# Fitting a nanobody to a helical face of FliT

This site on the flagellar protein FliT, from the Telluria group, mixes two kinds of chemistry. Its helices display leucines and alanines, which favor burial, beside glutamates and an aspartate, which need water or polar partners. A binder has to cover the first kind without stranding the second. All structures and outcomes here are computed, not measured.

Target: MMTGQEVLLEYAAVADLTGQMLAAAEAGDWDHLVILERECTAHVDILKSGEAAVELNPSGRQAKIDCIRRILADDRKIRDLTMTWMAKLSALINNSGTQRRLANAYGSV

Starting nanobody: QLQLVESGGGLVQAGGSMRLSCAASRNLSAYEVGWHRQAPGKQRELVAKISPFGIDYADSVKGRFTISRDNTKNTVYLQMNSLKVEDTAVYYCAARLGYSRSAYWGQGTQVTVSS

The predicted pose of the binder on its target:
Amino acid sequence: MMTGQEVLLEYAAVADLTGQMLAAAEAGDWDHLVILERECTAHVDILKSGEAAVELNPSGRQAKIDCIRRILADDRKIRDLTMTWMAKLSALINNSGTQRRLANAYGSV
Amino acid sequence: QLQLVESGGGLVQAGGSMRLSCAASRNLSAYEVGWHRQAPGKQRELVAKISPFGIDYADSVKGRFTISRDNTKNTVYLQMNSLKVEDTAVYYCAARLGYSRSAYWGQGTQVTVSS
């Protein structure tokens, strides 16, 4: 089972990977973003399976909160950049007959 | 994707001091970084490790060795004082992100302590 320090190491990993995801999104490196998201998910899954049985002391709880705040702030920025990119892509696709055929065939938004 | 390069090894007399460096290709601030050593005919052993949340030392080096991190240089150091012949080994830097991920390893640097 996980220790308190191991839980905190996983939160630090998620926070670091989320920061890297933000940098990838800012650079428009969407392939790299996908790779980082997969890596990030592996660490989140470790926390999901092992965190519940772990008690953190007050300093550990604060460190966890700080990591979560960083994660959420970066995630919001990533979502904004991703939505901007998807809007540009959607506008390009919507101006072509190919997009209408694909949308009709697959029912995408 | 993370590259680690150790340096600073060499020959030193017993009682002397030496500083090893582990230079990384990226910032190590979120990583757990460890120095390991392998003497001839022995298994590799952890010597010291540093993470965002603490430092730990093997009993055999406690009080003599100090691990530290300079995040502006992407480098982790091992300061080795009061060296003994028994400290002779190849020293490896290893880094991992999170608890369960496999570590990245450097190539190693030889430390030889002569009497």

Numbering is sequential along each chain, not by an antibody scheme. All mutations are in the binder, and each step is compared with the working design, the best so far.

At the start, the binder's CDR1 loop sets Arg26 against target Gln20 and Ala30 against target Asp16. CDR2 supplies Phe53, and CDR3 supplies Leu97, Tyr99 and Arg101.

## Leu97 to Ile, Ser100 to Asp

Hypothetically, would these CDR3 mutations make binding worse or better? Far worse, by prediction.

Leu97 rests on target Ala13 and Leu17, while Ser100 grazes target Glu10 and Ile46. The variant has no reliable pose. Isoleucine's branching may spoil the fit, or aspartate may repel the glutamate.

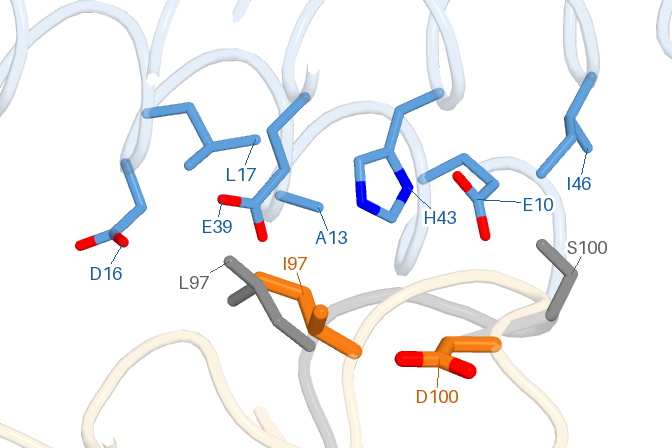
Leu97 to Ile and Ser100 to Asp on the earlier pose, with old side chains gray, new ones orange, and target residues, including Glu10, Ala13 and Leu17, blue. Throughout, dashed lines are the polar contacts of just the one model drawn; the discussion ignores those that don't recur across predictions.

## Gly98 to Phe, Ser100 to Trp

Would ordering this pair give me a better binder? No, a much worse one is predicted.

Gly98 lies lightly against target Leu9, Glu10, Ala13 and His43. Two large rings may not fit where the loop runs so near the helices, and the variant cannot be placed confidently.

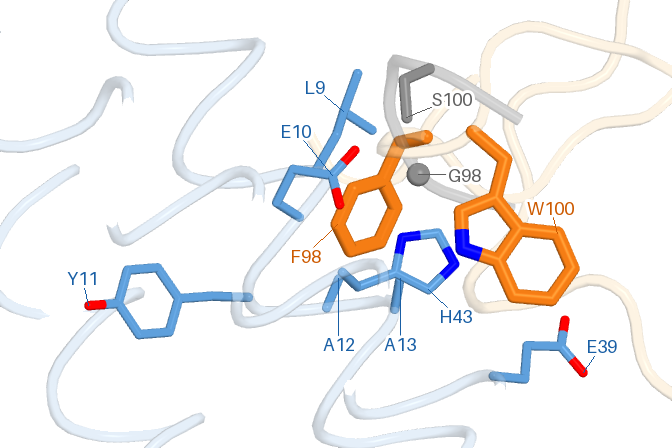
Gly98 to Phe and Ser100 to Trp on the earlier pose, near target Leu9, Glu10 and His43.

## Gly98 to Arg, Arg101 to Lys

Would this variant outcompete the working design? No, it is expected to lose heavily.

Arg101 forms a salt bridge with target Glu39 and leans on target His43. Lysine keeps the charge with less reach, while arginine adds bulk at position 98. Either could explain why no clear pose emerges.

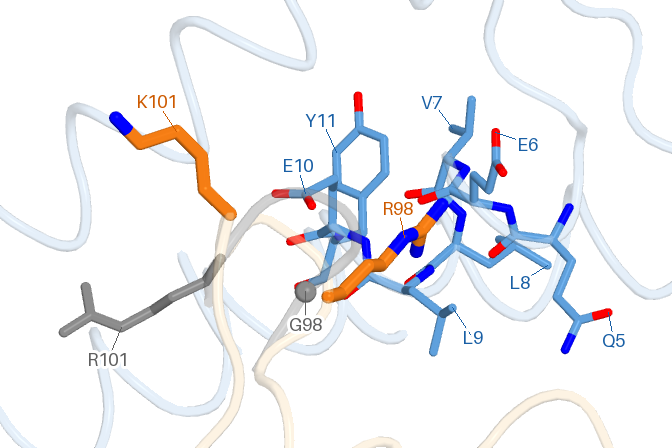
Gly98 to Arg and Arg101 to Lys on the earlier pose, with target Glu6, Leu9 and Glu10.

## Leu97 to Lys, Ser100 to Arg

Does this variant bind less or more avidly than the working design? Far less avidly, as modelled.

Lysine brings a charge to the nonpolar patch at target Ala13 and Leu17, where burial is probably costly. With the pose uncertain, this step cannot separate that effect from the arginine's.

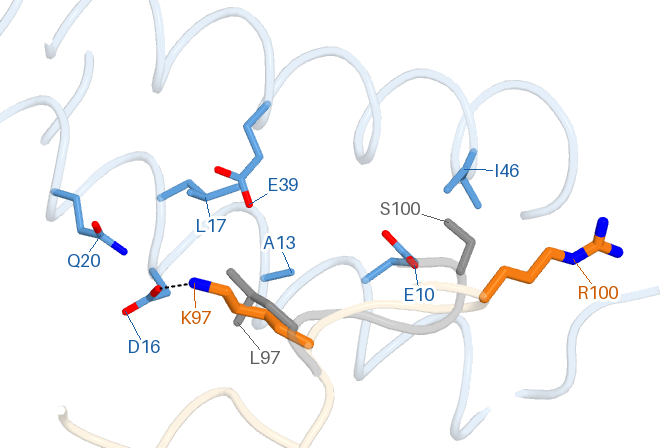
Leu97 to Lys and Ser100 to Arg, with target Ala13, Leu17 and Ile46.

## Phe53 to Val

Would Phe53 to Val weaken binding or strengthen it? It greatly weakens predicted binding.

The ring covers target Leu8, Leu9 and Ala12. Valine is also hydrophobic but probably too short to span them, and no dependable pose remains.

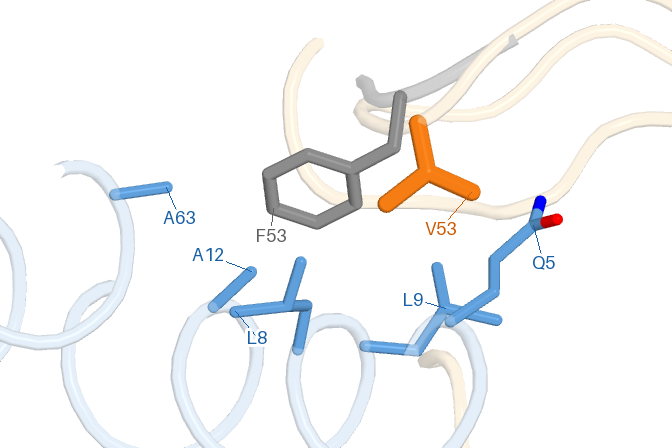
Phe53 to Val on the earlier pose, near target Leu8, Leu9 and Ala12.

## Ala30 to Val, Tyr99 to Asn

Would I get a better binder by ordering these two mutations? No, the prediction is a far worse one.

Ala30 sits against target Asp16. Tyr99 lies along target Glu6 and Glu10, its backbone hydrogen-bonded to the latter. Valine may crowd the aspartate, or asparagine may suit the glutamates poorly; the new contacts are unresolved.

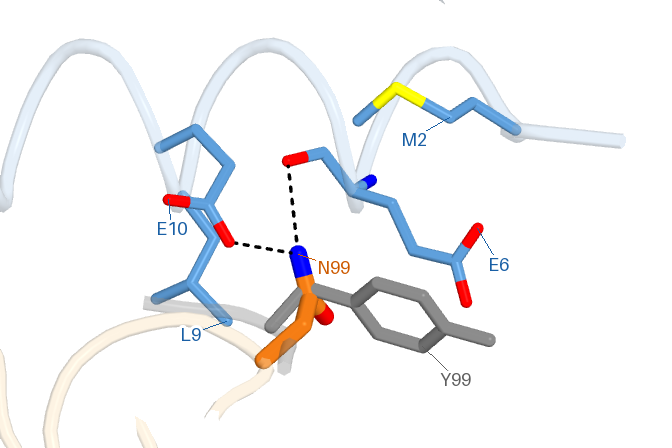
Tyr99 to Asn, with target Glu6 and Glu10.

## Arg101 to Pro

Would Arg101 to Pro beat the working design to the target? No, it is predicted to lose.

Proline cannot form the salt bridge to target Glu39, and it restricts the loop's backbone. Either could account for the uncertain pose.

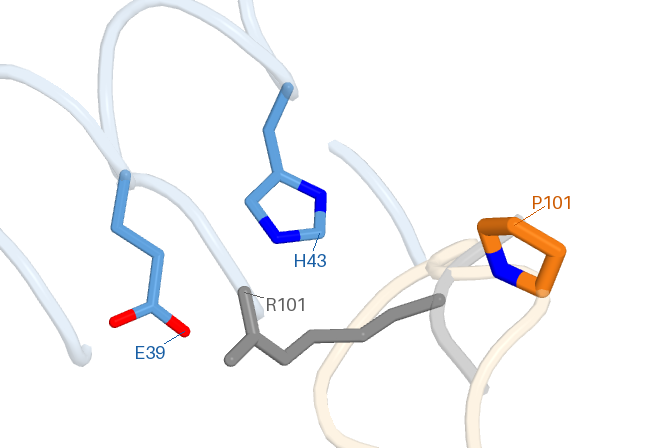
Arg101 to Pro on the earlier pose, near target Glu39 and His43.

## Phe53 to Tyr, Arg101 to Phe

Is binding less or more avid with this pair? Much less avid, in the computation.

Tyrosine adds a hydroxyl near target Leu8 and Leu9, and phenylalanine removes the charge paired with target Glu39. Without a trustworthy pose, neither can be singled out.

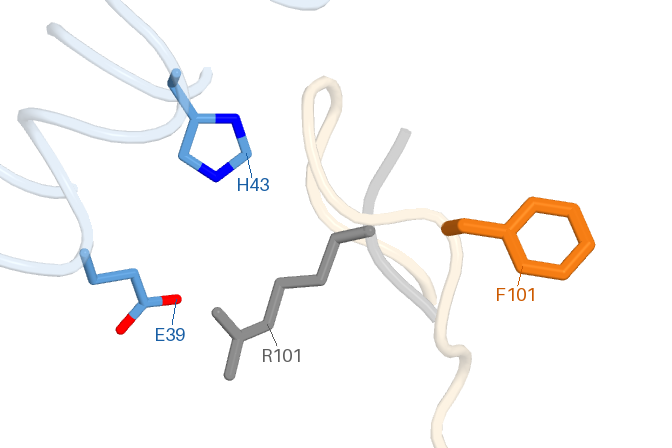
Arg101 to Phe on the earlier pose, near target Glu39 and His43.

## Leu97 to Trp, Gly98 to Phe

Hypothetically, would these neighboring aromatics make binding worse or better? The modelled binding is far worse.

Both original residues meet target Ala13. Enlarging them may push CDR3 off the helix, consistent with the lack of a settled pose.

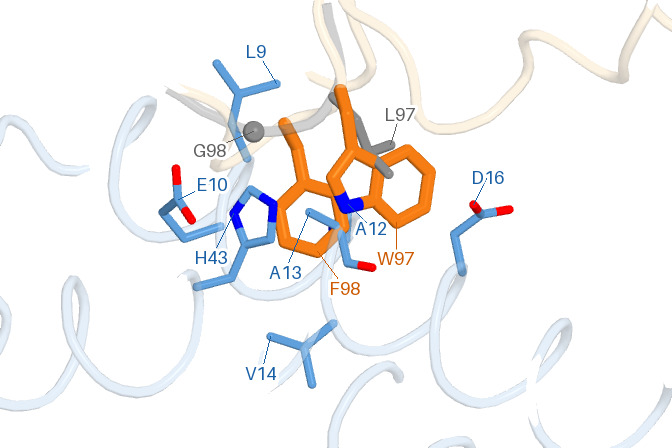
Leu97 to Trp and Gly98 to Phe on the earlier pose, near target Leu9, Ala13 and His43.

## Tyr99 to Thr

Would ordering Tyr99 to Thr give me a better binder than I have now? Yes, a far better one is predicted.

Threonine keeps the packing against target Glu6 and Glu10 and the backbone hydrogen bond, and adds a second hydrogen bond to target Glu10. Its hydroxyl, close to the backbone, seems better placed for that carboxylate than tyrosine's. Thr99 enters the working design.

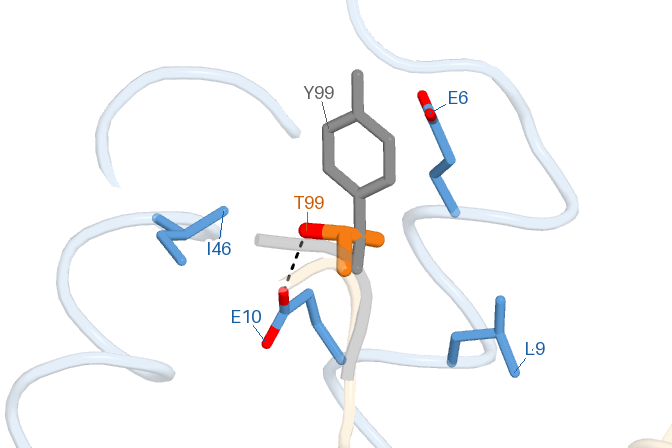
Tyr99 to Thr, with target Glu6 and Glu10.

## Arg26 to His, Phe53 to Glu

Would this variant outcompete the working design? No, it is expected to fall far behind.

Histidine may not reach target Gln20, to which Arg26 hydrogen-bonds, and glutamate puts a charge beside target Leu8 and Leu9. No convincing pose survives the combination.

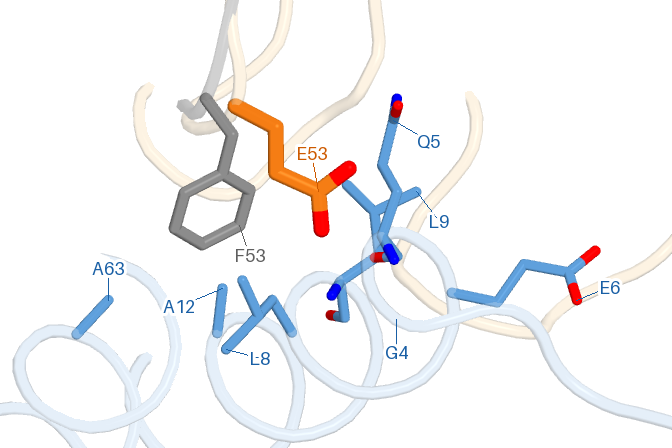
Phe53 to Glu on the earlier pose, near target Leu8, Leu9 and Ala12.

## Ser51 to Asn, Thr99 to Ser

Does this variant hold the target less or more avidly? More avidly, by prediction.

In CDR2, Ser51 only brushes target Gln5 and Leu9, whereas Asn51 settles against that leucine. Ser99 keeps both hydrogen bonds to target Glu10, so threonine's methyl appears dispensable. Binder Arg26 loses its packing against target Gln20. Both mutations are carried forward, though neither can claim the gain alone.

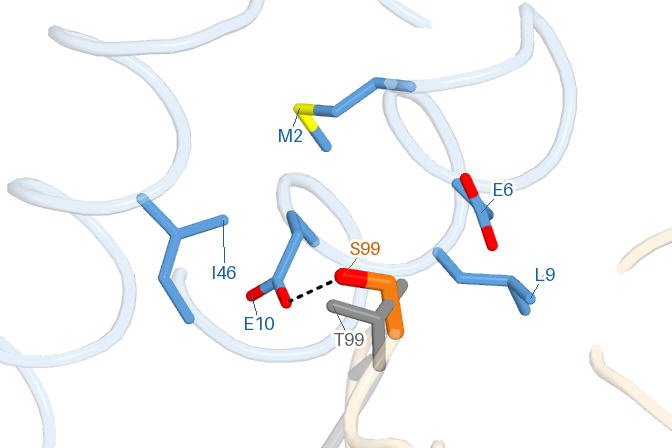
Thr99 to Ser, with target Glu6 and Glu10.

## Gly98 to Phe

Would Gly98 to Phe on its own make binding worse or better? Far worse, as computed.

Glycine's light contacts with target Leu9, Glu10, Ala13 and His43 give way to an unresolved pose. This mutation alone is enough to do the damage, suggesting that the position lacks room or needs glycine's flexibility.

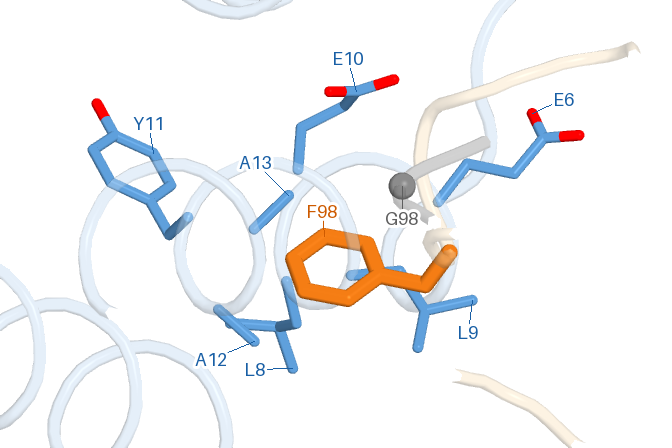
Gly98 to Phe on the earlier pose, near target Leu9, Glu10 and Ala13.

## Ser29 to Arg, Pro52 to Ile

Would ordering this pair improve my binder? No, an equivalent binder is predicted.

Position 29 skims target Asp16 either way. Ile52 packs against target Leu9, which proline hardly reaches. Binder Arg26 gains a salt bridge to target Glu39, but Asn51 loses its packing on target Leu9, and binder Phe53 trades target Ala12 for target Gln5. Gains and losses seem to cancel, and the working design stays.

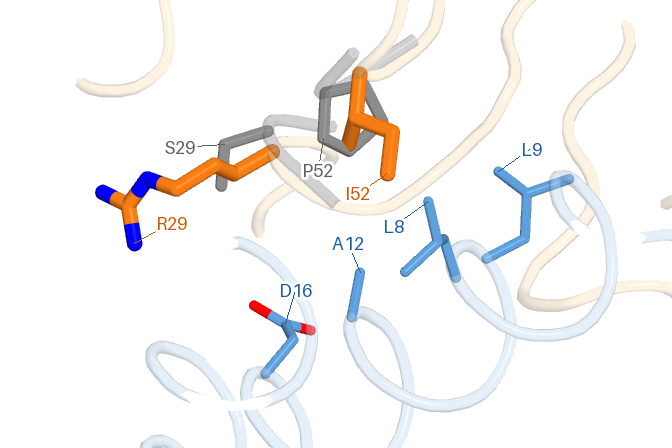
Ser29 to Arg and Pro52 to Ile, with target Leu9, Ala12 and Asp16.

## Glu32 to Trp, Gly98 to Phe

Would this variant win a contest with the working design? No, a heavy loss is predicted.

Glu32, in CDR1, has only glancing contact with target Leu9. The variant finds no firm pose. Phe98 could explain that alone; tryptophan does not rescue it.

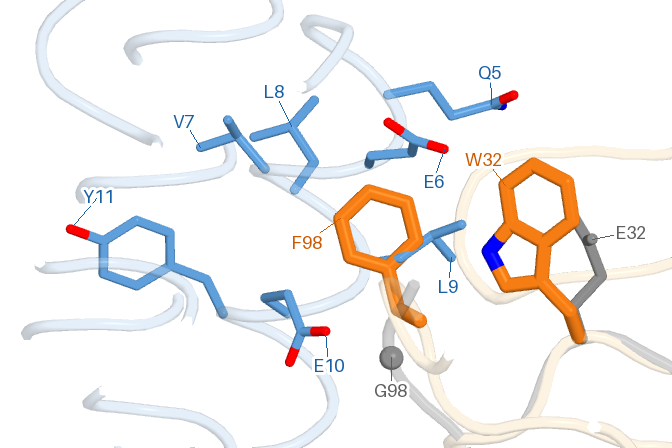
Glu32 to Trp and Gly98 to Phe on the earlier pose, near target Glu6, Leu9 and Glu10.

## Gly98 to Trp, Ser100 to His

Would these mutations make binding less or more avid? Much less avid, according to the model.

Ser100 just reaches target Glu10, and the variant's contacts are uncertain. Crowding at position 98 is again plausible, although histidine may contribute.

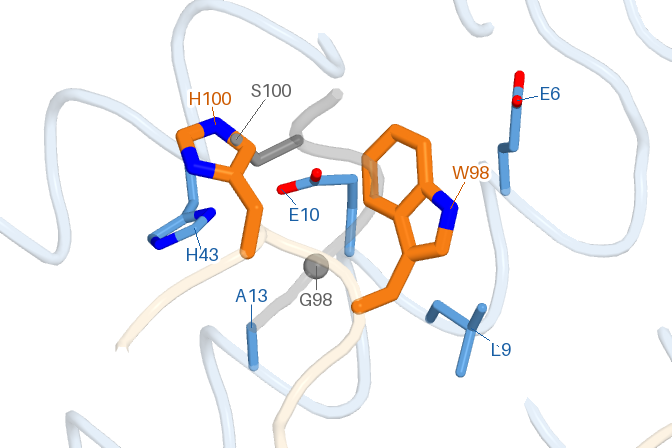
Gly98 to Trp and Ser100 to His, with target Glu10, Ala13 and His43.

## Leu28 to Ile, Ser100 to Arg

Hypothetically, would this pair make binding worse or better? Better, by prediction, and both mutations are kept.

Position 28, in CDR1, makes no lasting target contact before or after. Arg100 replaces serine's faint touch on target Glu10 with packing against target Ile46, probably through its long aliphatic stem. That may explain the gain, but an indirect effect of Ile28 remains possible. It also points to Lys97 as the likelier problem in the earlier Arg100 variant.

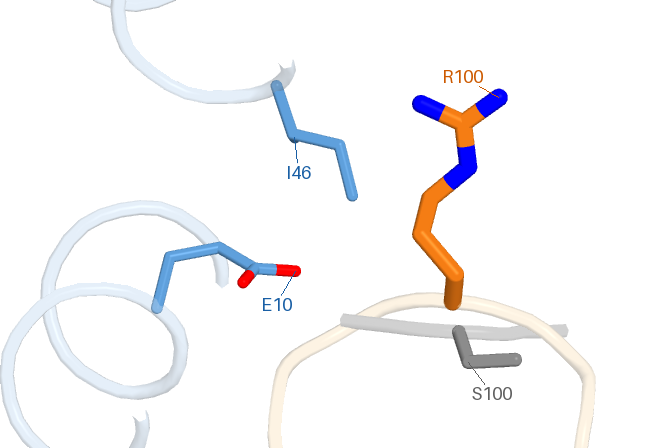
Ser100 to Arg, with target Glu10 and Ile46.

## What this target wants

The best design overall combines Leu28 to Ile, Ser51 to Asn, Tyr99 to Ser and Ser100 to Arg. Its interface is confidently modelled, and its predicted binding is far better than the start's.

Final nanobody: QLQLVESGGGLVQAGGSMRLSCAASRNISAYEVGWHRQAPGKQRELVAKINPFGIDYADSVKGRFTISRDNTKNTVYLQMNSLKVEDTAVYYCAARLGSRRSAYWGQGTQVTVSS

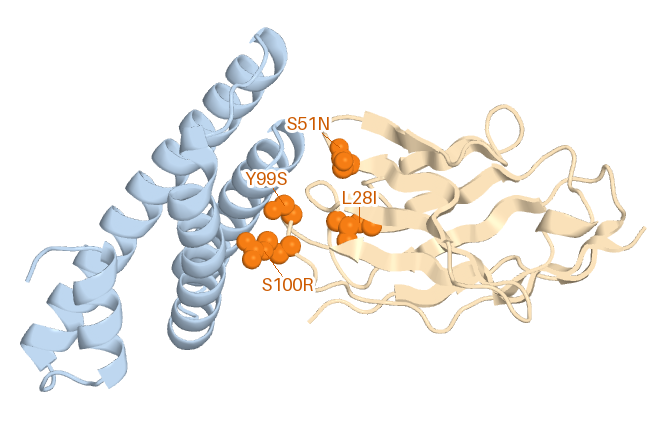
The whole complex, with the target pale blue, the binder pale orange and side chains that differ from the start as orange spheres.

The predictions favor hydrophobic cover in two places: binder Phe53 over target Leu8, Leu9, Ala12 and Ala63, and binder Leu97 over target Ala13 and Leu17. They favor glycine at binder position 98 and serine or threonine at 99, hydrogen-bonding to target Glu10 through both backbone and side chain.

Around this core, binder Ala30, Asn51 and Arg100 meet target Asp16, Leu9 and Ile46, respectively. Binder Arg101 is not among the final design's main contacts, but every variant replacing it fares worse, so it seems prudent to keep.

The predictions argue most directly against bulk at binder position 98, shrinking Phe53 to valine, and proline at 101. Less certainly, because the evidence comes from paired mutations, they also disfavor charge at positions 53 and 97.